The target is an ABM domain-containing protein from an unclassified member of the Acidobacteriota, and the sequence used here may be just one domain of it. The site spans a helical stretch, an exposed strand and the loop leading into that strand. The binder is a nanobody of 120 residues. Every structure and binding effect described here is a computer prediction, not a measurement.

Target sequence: MIVVMNRITVTEGREQEFEETFKNRDRAVDEAPGFIEMKVLRPLEGRTYVVMTRWQTRAAFQEWTESQAFISAHRKQPQGLAEMRPTLEIYEVFTQ

Starting nanobody: EVQLVESGGGLVQAGGSLRLSCAASGFALSKYFNYWYRQAPGKEREWVAAITPSGKIYYADSVKGRFTISRDNSKNTVYLQMNSLKPEDTAVYYCNVLRFETGSEDDDYWGQGTQVTVSS

A model of the two together, with the target as the first chain:
């Protein structure tokens, strides 16, 4: 079981716009084979949000990133919502 | 020293064909998502086609059945074969490569573009 954390530093003053994007997102990932859950985390300090997903296997996550749904969704985002490219981290769950 | 160079654009009559090339240097294309985008005057840049690191291929609905993306790893080059061209395919075509690596410099590279003009 793996956890993927995508860290996104949102442009100052655009936090509400960013949050509304996720409130209105399509839910295509919910149907991806091996997907378990998604949580979007608001920072208590700073402006770095975390999009956390949990997957049965690393292969399931890779298959999602190479799916048409991911490619189509990743193609368009409003310009200027993030100050820099998101940072991706991948972890294996080693406890229950 | 990372470069993407598009070539193969030009003027062609409707119904004709063109083959675009995107030659990469400084890195191996096979480790990246490879995209073709296009931008017509006064319009937003739009996605056209993709080939993934594992070799999966996708197309925008507007070009499906007419355009073919391919990759030759030995030449480190991505191609876009464009058949049955229409005036609405007129645009600057861009090669883009993307790798989801973390922690430092952006692995999102763009070429300078090649013009495709389809006359009616």
């Amino acid at each position: 079981m793996i956890v993927v954390m995508n860290r996104i530093t949102v442009t100052e003053g655009r936090e509400q716009e960013f949050e509304e994007t996720f409130k209105n997102r399509d839910r295509a990932v919910d149907e991806a084979p091996g997907f378990i859950e998604m949580k979007v985390l608001r920072p208590l300090e700073g402006r770095t949000y975390v999009v956390m997903t949990r997957w049965q296997t690393r292969a399931a996550f890779q298959e999602w990133t190479e799916s048409q749904a991911f490619i189509s969704a990743h193609r368009k985002q409003p310009q200027g919502l993030a100050e820099m490219r998101p940072t991706l981290e991948i972890y294996e769950v080693f406890t229950q | 020293e990372v470069q993407l160079v598009e070539s193969g654009g030009g003027l062609v009559q409707a119904g004709g064909s063109l083959r675009l090339s995107c030659a990469a240097s400084g890195f191996a294309l096979s480790k990246y998502f490879n995209y073709w985008y296009r931008q017509a005057p006064g319009k937003e840049r739009e996605w056209v086609a993709a080939i993934t690191p594992s070799g999966k291929i996708y197309y925008a609905d507007s070009v499906k059945g007419r355009f073919t993306i391919s990759r030759d790893n030995s030449k480190n080059t991505v191609y876009l074969q464009m058949n049955s061209l229409k005036p609405e395919d007129t645009a600057v075509y861009y090669c883009n490569v993307l790798r989801f690596e973390t922690g430092s410099e952006d692995d999102d590279y763009w070429g300078q573009g090649t013009q495709v003009t389809v006359s009616s």

Residues are numbered sequentially along each chain, not by an antibody scheme. At the start, the binder's CDR2 gathers around the target's E66, while its CDR3 reaches the target's F70, H74 and R85. All substitutions are in the binder.

## Y35K, T52S and K56I

In CDR1, Y35 grazes the target's I71. In CDR2, T52 hydrogen-bonds to the target's E66, and K56 forms a salt bridge with E63. The binder with all three substitutions is predicted to underperform the starting design. No reliable pose emerges. Removing the lysine's charge beside two glutamates may hurt, but the three effects cannot be separated.

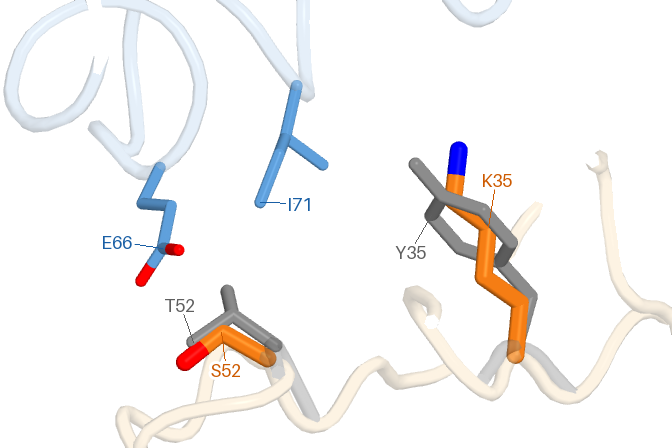
Y35K and T52S laid onto the earlier pose near E66 and I71, with old side chains gray, new ones orange and target residues blue. Only one of the repeated predictions is pictured each time, with dashes for its possible hydrogen bonds; only those that persist from model to model count as bonds in the text.

## S54L

S54 in CDR2 hydrogen-bonds to the target's E66. Carrying S54L, the binder is expected to bind worse than the starting design. Its placement again becomes uncertain. Leucine has no hydroxyl to offer a carboxylate, which suggests that this spot needs a small polar residue.

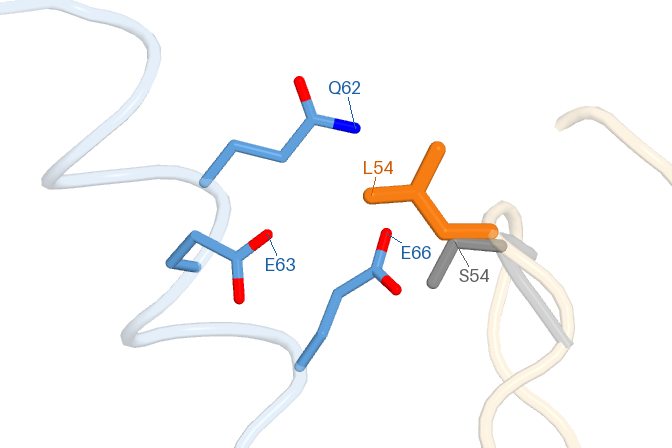
S54L beside the target's Q62, E63 and E66.

## Y58H and L98F

Y58 in CDR2 hydrogen-bonds to the target's E66 backbone and lies against E66, S67, Q68 and I71. L98 in CDR3 only brushes H74 and R85. Together, the substitutions increase predicted affinity, and both are kept.

H58 retains the backbone bond and adds a hydrogen bond to the target's Q68. F98 finds no steady partner, though the binder's F100 now reaches the target's T65. Either substitution could be responsible.

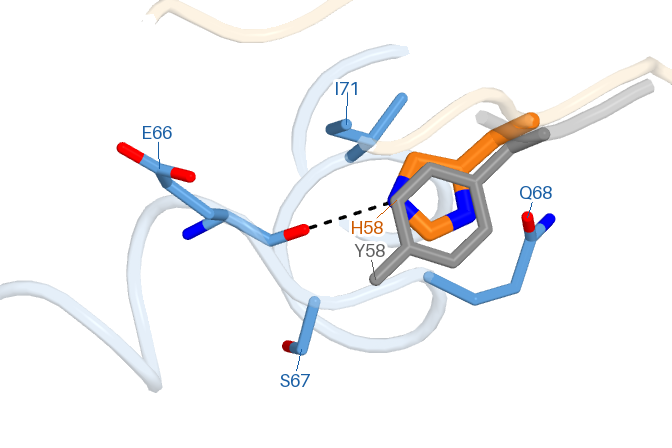
Y58H with the target's E66, S67, Q68 and I71.

## D106N

D106 in CDR3 now sits loosely by the target's R85, P86 and L88. The binder with D106N is predicted to match the best design so far, so D106 stays. The amide hydrogen-bonds to the target's N6, and the backbone pairs with P86. These gains may be offset by losses elsewhere, including the bond from the binder's H58 to Q68.

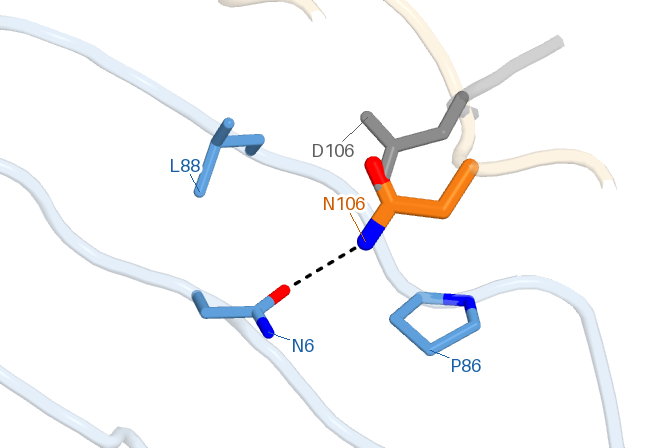
D106N near the target's N6, P86 and L88.

## F33Q, Y35L and S104H

In CDR1, F33 rests on the target's T65 and E66, and Y35 skims I71. S104 in CDR3 has only slight contact with the target's P86, T87 and L88. Carrying these substitutions, the binder is modelled to bind better than the best design so far, and all three go forward.

Q33 hydrogen-bonds to the target's T65 backbone, while L35 and H104 remain light contacts. The binder's F98 settles onto F70 and H74. A less bulky CDR1 may let the helix sit more comfortably.

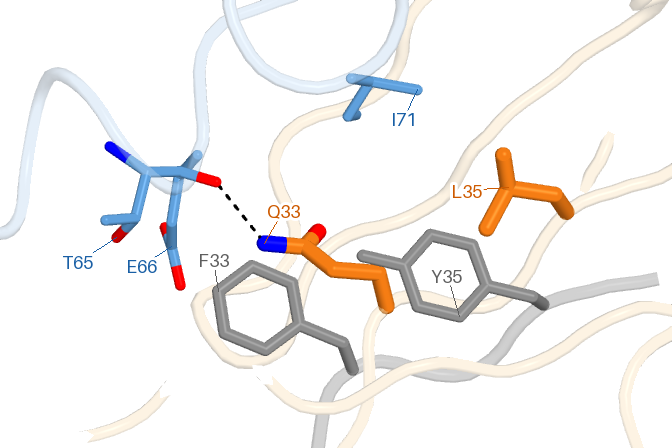
F33Q and Y35L facing the target's T65, E66 and I71.

## E105V

E105 in CDR3 leans on the target's R85. The E105V change leaves predicted affinity about the same and is not kept. Valine gives up that contact but makes a backbone hydrogen bond with the target's P86, apparently an even trade.

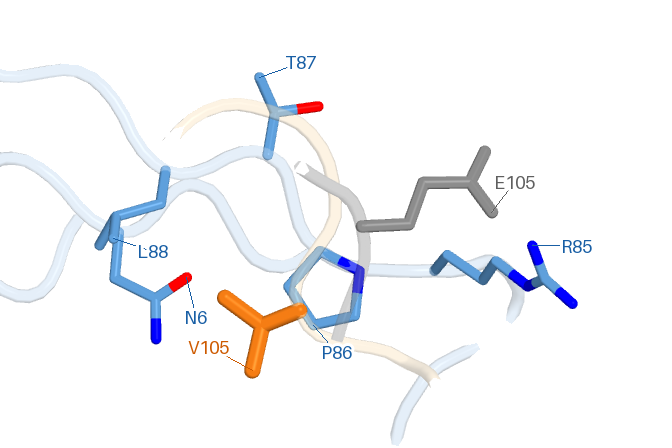
E105V with the target's N6 and R85 through L88.

## Y59E

Y59 in CDR2 makes only glancing contact with the target's Q68. The binder with Y59E is expected to match the best design so far, and the tyrosine stays. Glutamate is just as distant from Q68, so this position probably lies too far out to matter much.

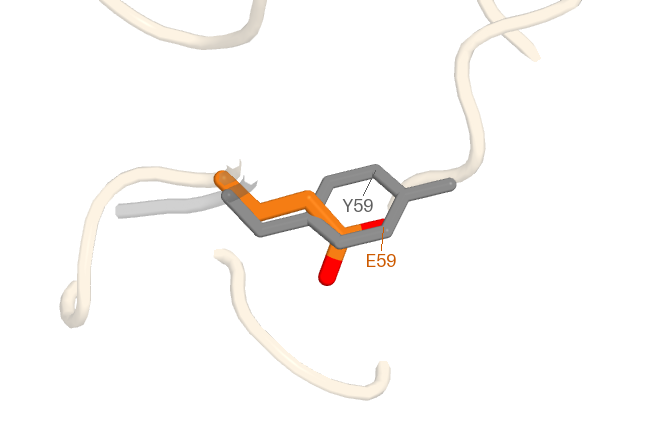
Y59E, with no target residue close enough to be drawn.

## K56R and H58Y

K56 forms a salt bridge with the target's E63, while H58 bonds to the E66 backbone and touches S67 and Q68. Carrying arginine and the restored tyrosine, the binder is predicted to bind better than the best design so far. Both are adopted.

R56 keeps the salt bridge and also lies against E66, and Y58 extends to I71. In CDR3, H104 gains a backbone bond with the target's L88. The larger side chains plausibly cover the helix better. The result also hints that F98, more than H58, drove the earlier gain.

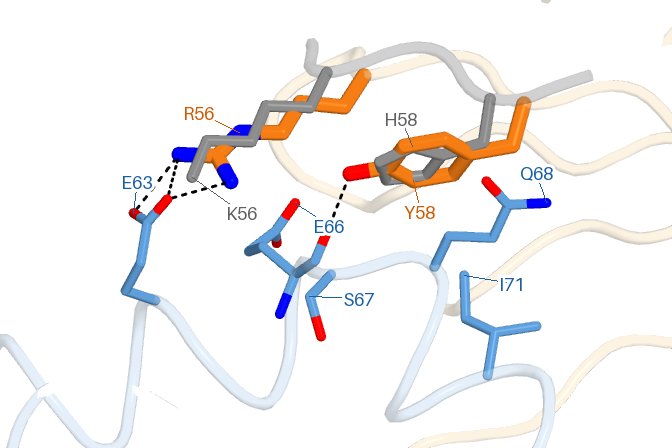
H58Y and K56R against the target's E63, E66, S67, Q68 and I71.

## R56L, F100Y and G103R

R56 pairs with the target's E63. In CDR3, F100 nestles among the target's F61, T65, F70 and L88, and G103 makes a backbone hydrogen bond with L88. The three substitutions decrease predicted affinity and are dropped.

Y100 keeps the same neighbors, but L56 loses the salt bridge. R103 reaches the target's I8 and Q77, while the backbone bonds from both 103 and 104 to L88 disappear. The lost charge and the disrupted strand pairing are both plausible causes.

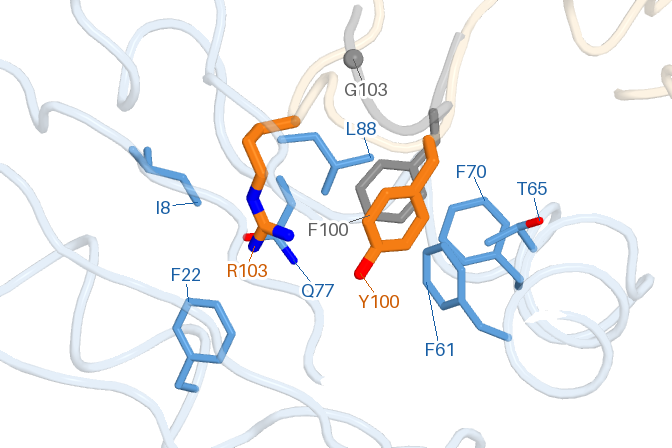
F100Y and G103R among target residues including I8, F61, T65, F70, Q77 and L88.

## L35Y

L35 now touches the target's R75. The binder with L35Y is predicted to fall far short of the best design so far, so leucine stays. The returning tyrosine presses on the target's I71 and H74, while the binder's T102 loses R58 and L88, and R56 loses its packing on E66. The ring probably takes up too much room against the helix, disturbing contacts on either side.

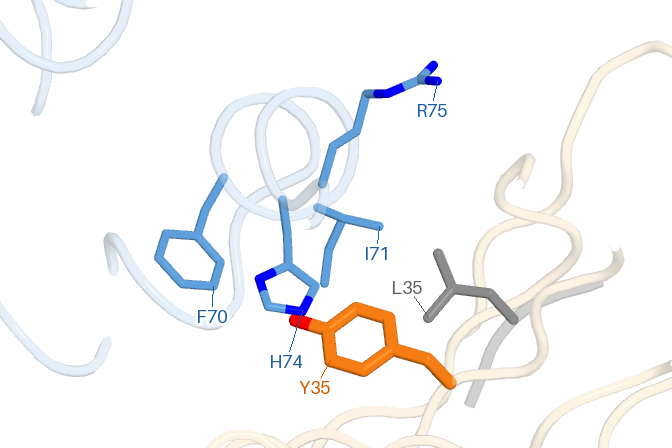
L35Y beside the target's F70, I71, H74 and R75.

## D106Y

D106 now lies against the target's P86 and shares a backbone hydrogen bond with it. Carrying D106Y, the binder is computed to bind better than the best design so far, and the change is kept. Tyrosine preserves both interactions and also reaches the target's H74, with packing and a hydrogen bond. A polar ring seems to fill space that the shorter aspartate and asparagine cannot.

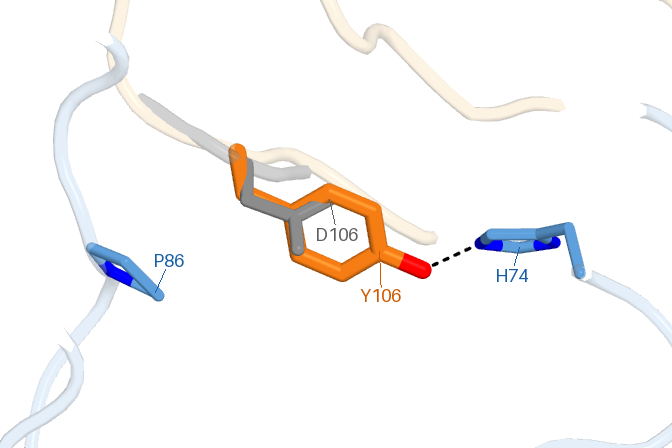
D106Y with the target's H74 and P86.

## T52K and F98Q

T52 hydrogen-bonds to the target's E66, and F98 rests on F70 and H74. This pair of substitutions sharply decreases predicted affinity and is discarded. The model finds no dependable pose. Lysine may be too long for threonine's place despite its complementary charge, and glutamine removes an aromatic contact. Either could explain the loss.

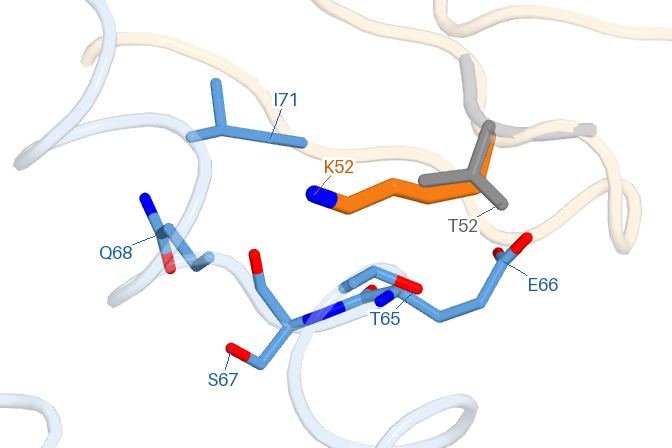
T52K laid onto the earlier pose, near the target's T65 through Q68 and I71.

## F98M and D108F

F98 contacts the target's F70 and H74, while D108 in CDR3 just brushes H74 and Q79. The binder with both substitutions is predicted to underperform the best design so far by a wide margin, and neither is kept.

M98 holds H74 but loses F70, and F108 lands on the target's R85. The binder shifts, and its T102 and H104 lose their contacts with L88. The missing ring at 98 or the added bulk at 108 may unseat CDR3.

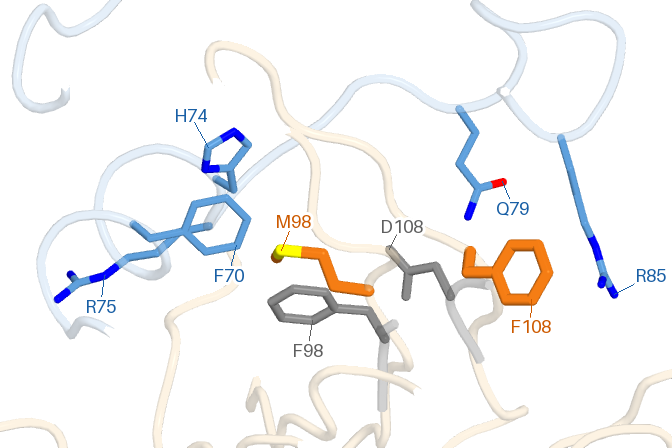
F98M and D108F with the target's F70, H74, R75, Q79 and R85.

## Y109I

Y109 in CDR3 hydrogen-bonds to the target's R85. Carrying Y109I, the binder is expected to bind better than the best design so far, so isoleucine goes forward.

I109 has no lasting contact with the target. The binder's Y106 trades its hydrogen bond to H74 for one to N6, and its R99 comes close to the like-charged R85. These contacts do not clearly explain the gain, which may come from a change in loop shape.

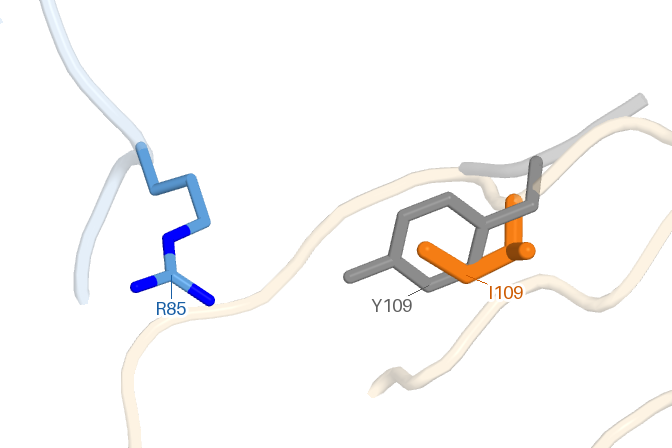
Y109I near the target's R85.

## Y106H

Y106 hydrogen-bonds to the target's N6 and the P86 backbone, and covers N6, P86, T87 and L88. The Y106H change does not appreciably alter predicted affinity, and tyrosine stays. Histidine loses the packing on T87 and L88 but keeps both hydrogen bonds, so a smaller polar ring seems sufficient.

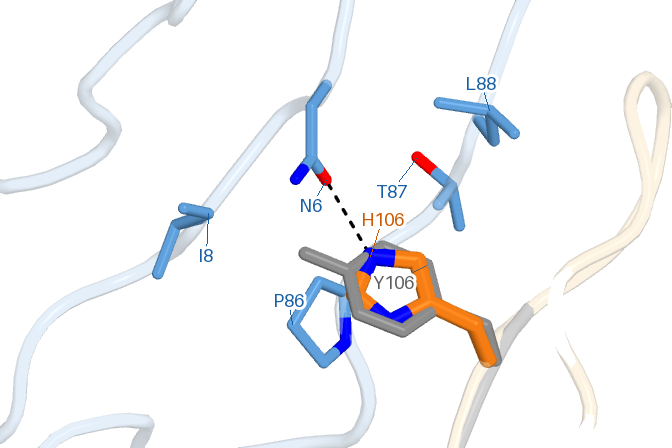
Y106H with the target's N6, I8, P86, T87 and L88.

## F100N

F100 sits against the target's T65, F70 and L88. The binder with F100N is predicted to trail the best design so far badly, so phenylalanine stays. Asparagine hardly reaches F70, the pose moves, and the binder's F98 loses F70 too. A small polar side chain probably cannot fill this largely hydrophobic patch between helix and strand.

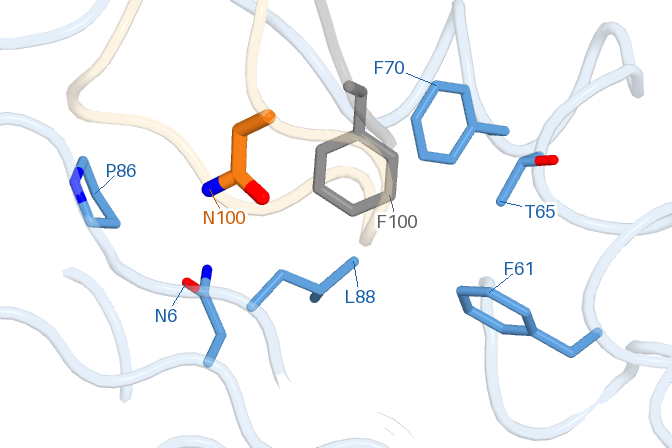
F100N among the target's N6, F61, T65, F70, P86 and L88.

## E105R

E105 now forms a salt bridge with the target's R85 and also touches T87. Carrying E105R, the binder is modelled to bind far worse than the best design so far, and glutamate stays. R105 contacts the target's M84 and the R85 backbone, but the salt bridge is gone. Since neutral valine was tolerated in an earlier design, the likelier problem is placing a long, positive side chain beside R85.

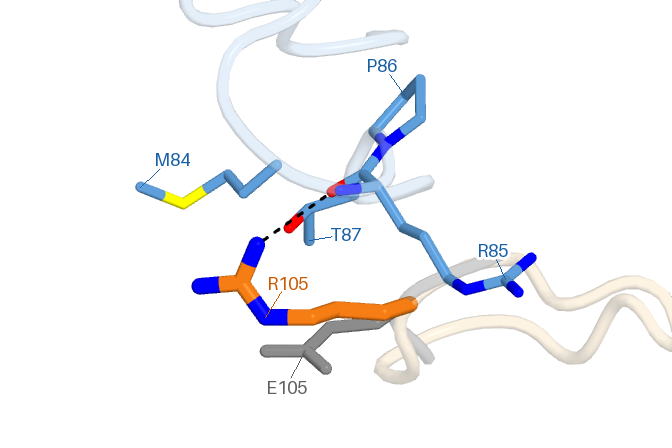
E105R beside the target's M84, R85, P86 and T87.

## L35V and P53L

L35 now grazes the target's I71, and P53 in CDR2 lightly touches E66. The two substitutions greatly decrease predicted affinity and are not kept.

V35 packs against I71 and the L53 backbone bonds to E66, but the binder's Q33 loses its bond to T65, and R56 no longer packs on E66. A shorter side chain at 35 may change how the helix sits, or losing proline may loosen CDR2.

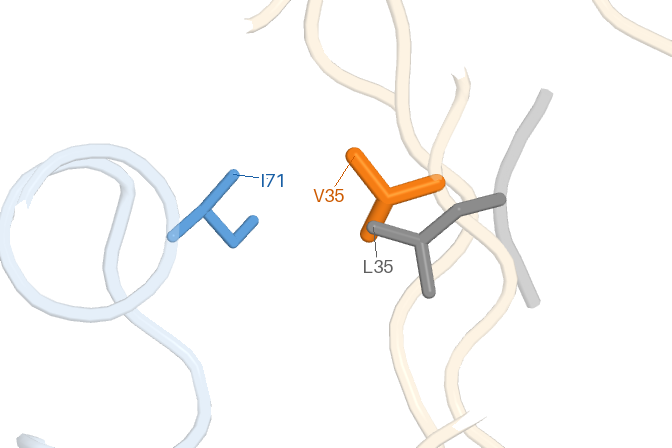
L35V next to the target's I71.

## What this target wants

The best design overall is the one reached with Y109I. It carries F33Q, Y35L, K56R, L98F, S104H, D106Y and Y109I. Its modelled interface is confident, and it is predicted to bind far better than the starting nanobody.

Final sequence: EVQLVESGGGLVQAGGSLRLSCAASGFALSKYQNLWYRQAPGKEREWVAAITPSGRIYYADSVKGRFTISRDNSKNTVYLQMNSLKPEDTAVYYCNVFRFETGHEYDDIWGQGTQVTVSS

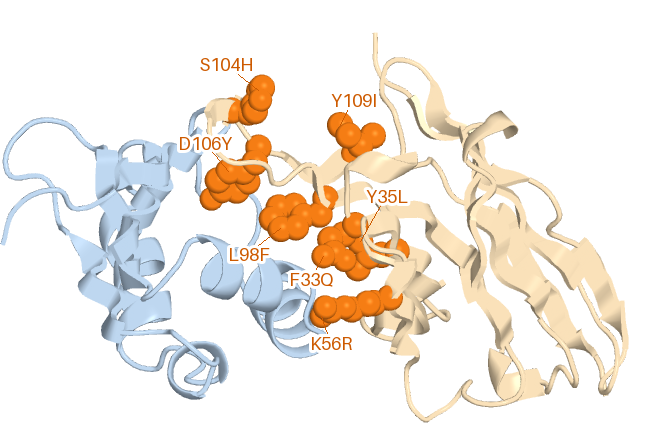
The final complex, with the target pale blue, the binder pale orange and side chains that differ from the start as orange spheres.

Around the target's E63 and E66, the predictions favor small hydroxyl side chains at binder positions 52 and 54, a positive charge at 56, and a ring at 58 that can hydrogen-bond to the helix backbone. Nearby, the best design uses Q33 to reach the T65 backbone, and leucine is favored over tyrosine at 35.

On the hydrophobic surface around the target's F70 and L88, they favor aromatic rings at binder positions 98 and 100. Along the strand, they favor backbone pairing from G103 and H104 to L88, and a polar ring at 106 beside N6 and P86. Position 105 can be acidic or, at least in an earlier design, neutral, and 109 does better with isoleucine than tyrosine.

The changes to avoid, on these predictions, are leucine at 54, a bulky ring at 35, a small polar residue at 100 and arginine at 105 beside the target's R85. Removing the charge at 56 or the ring at 98 also looks risky, although each was tested only alongside other substitutions.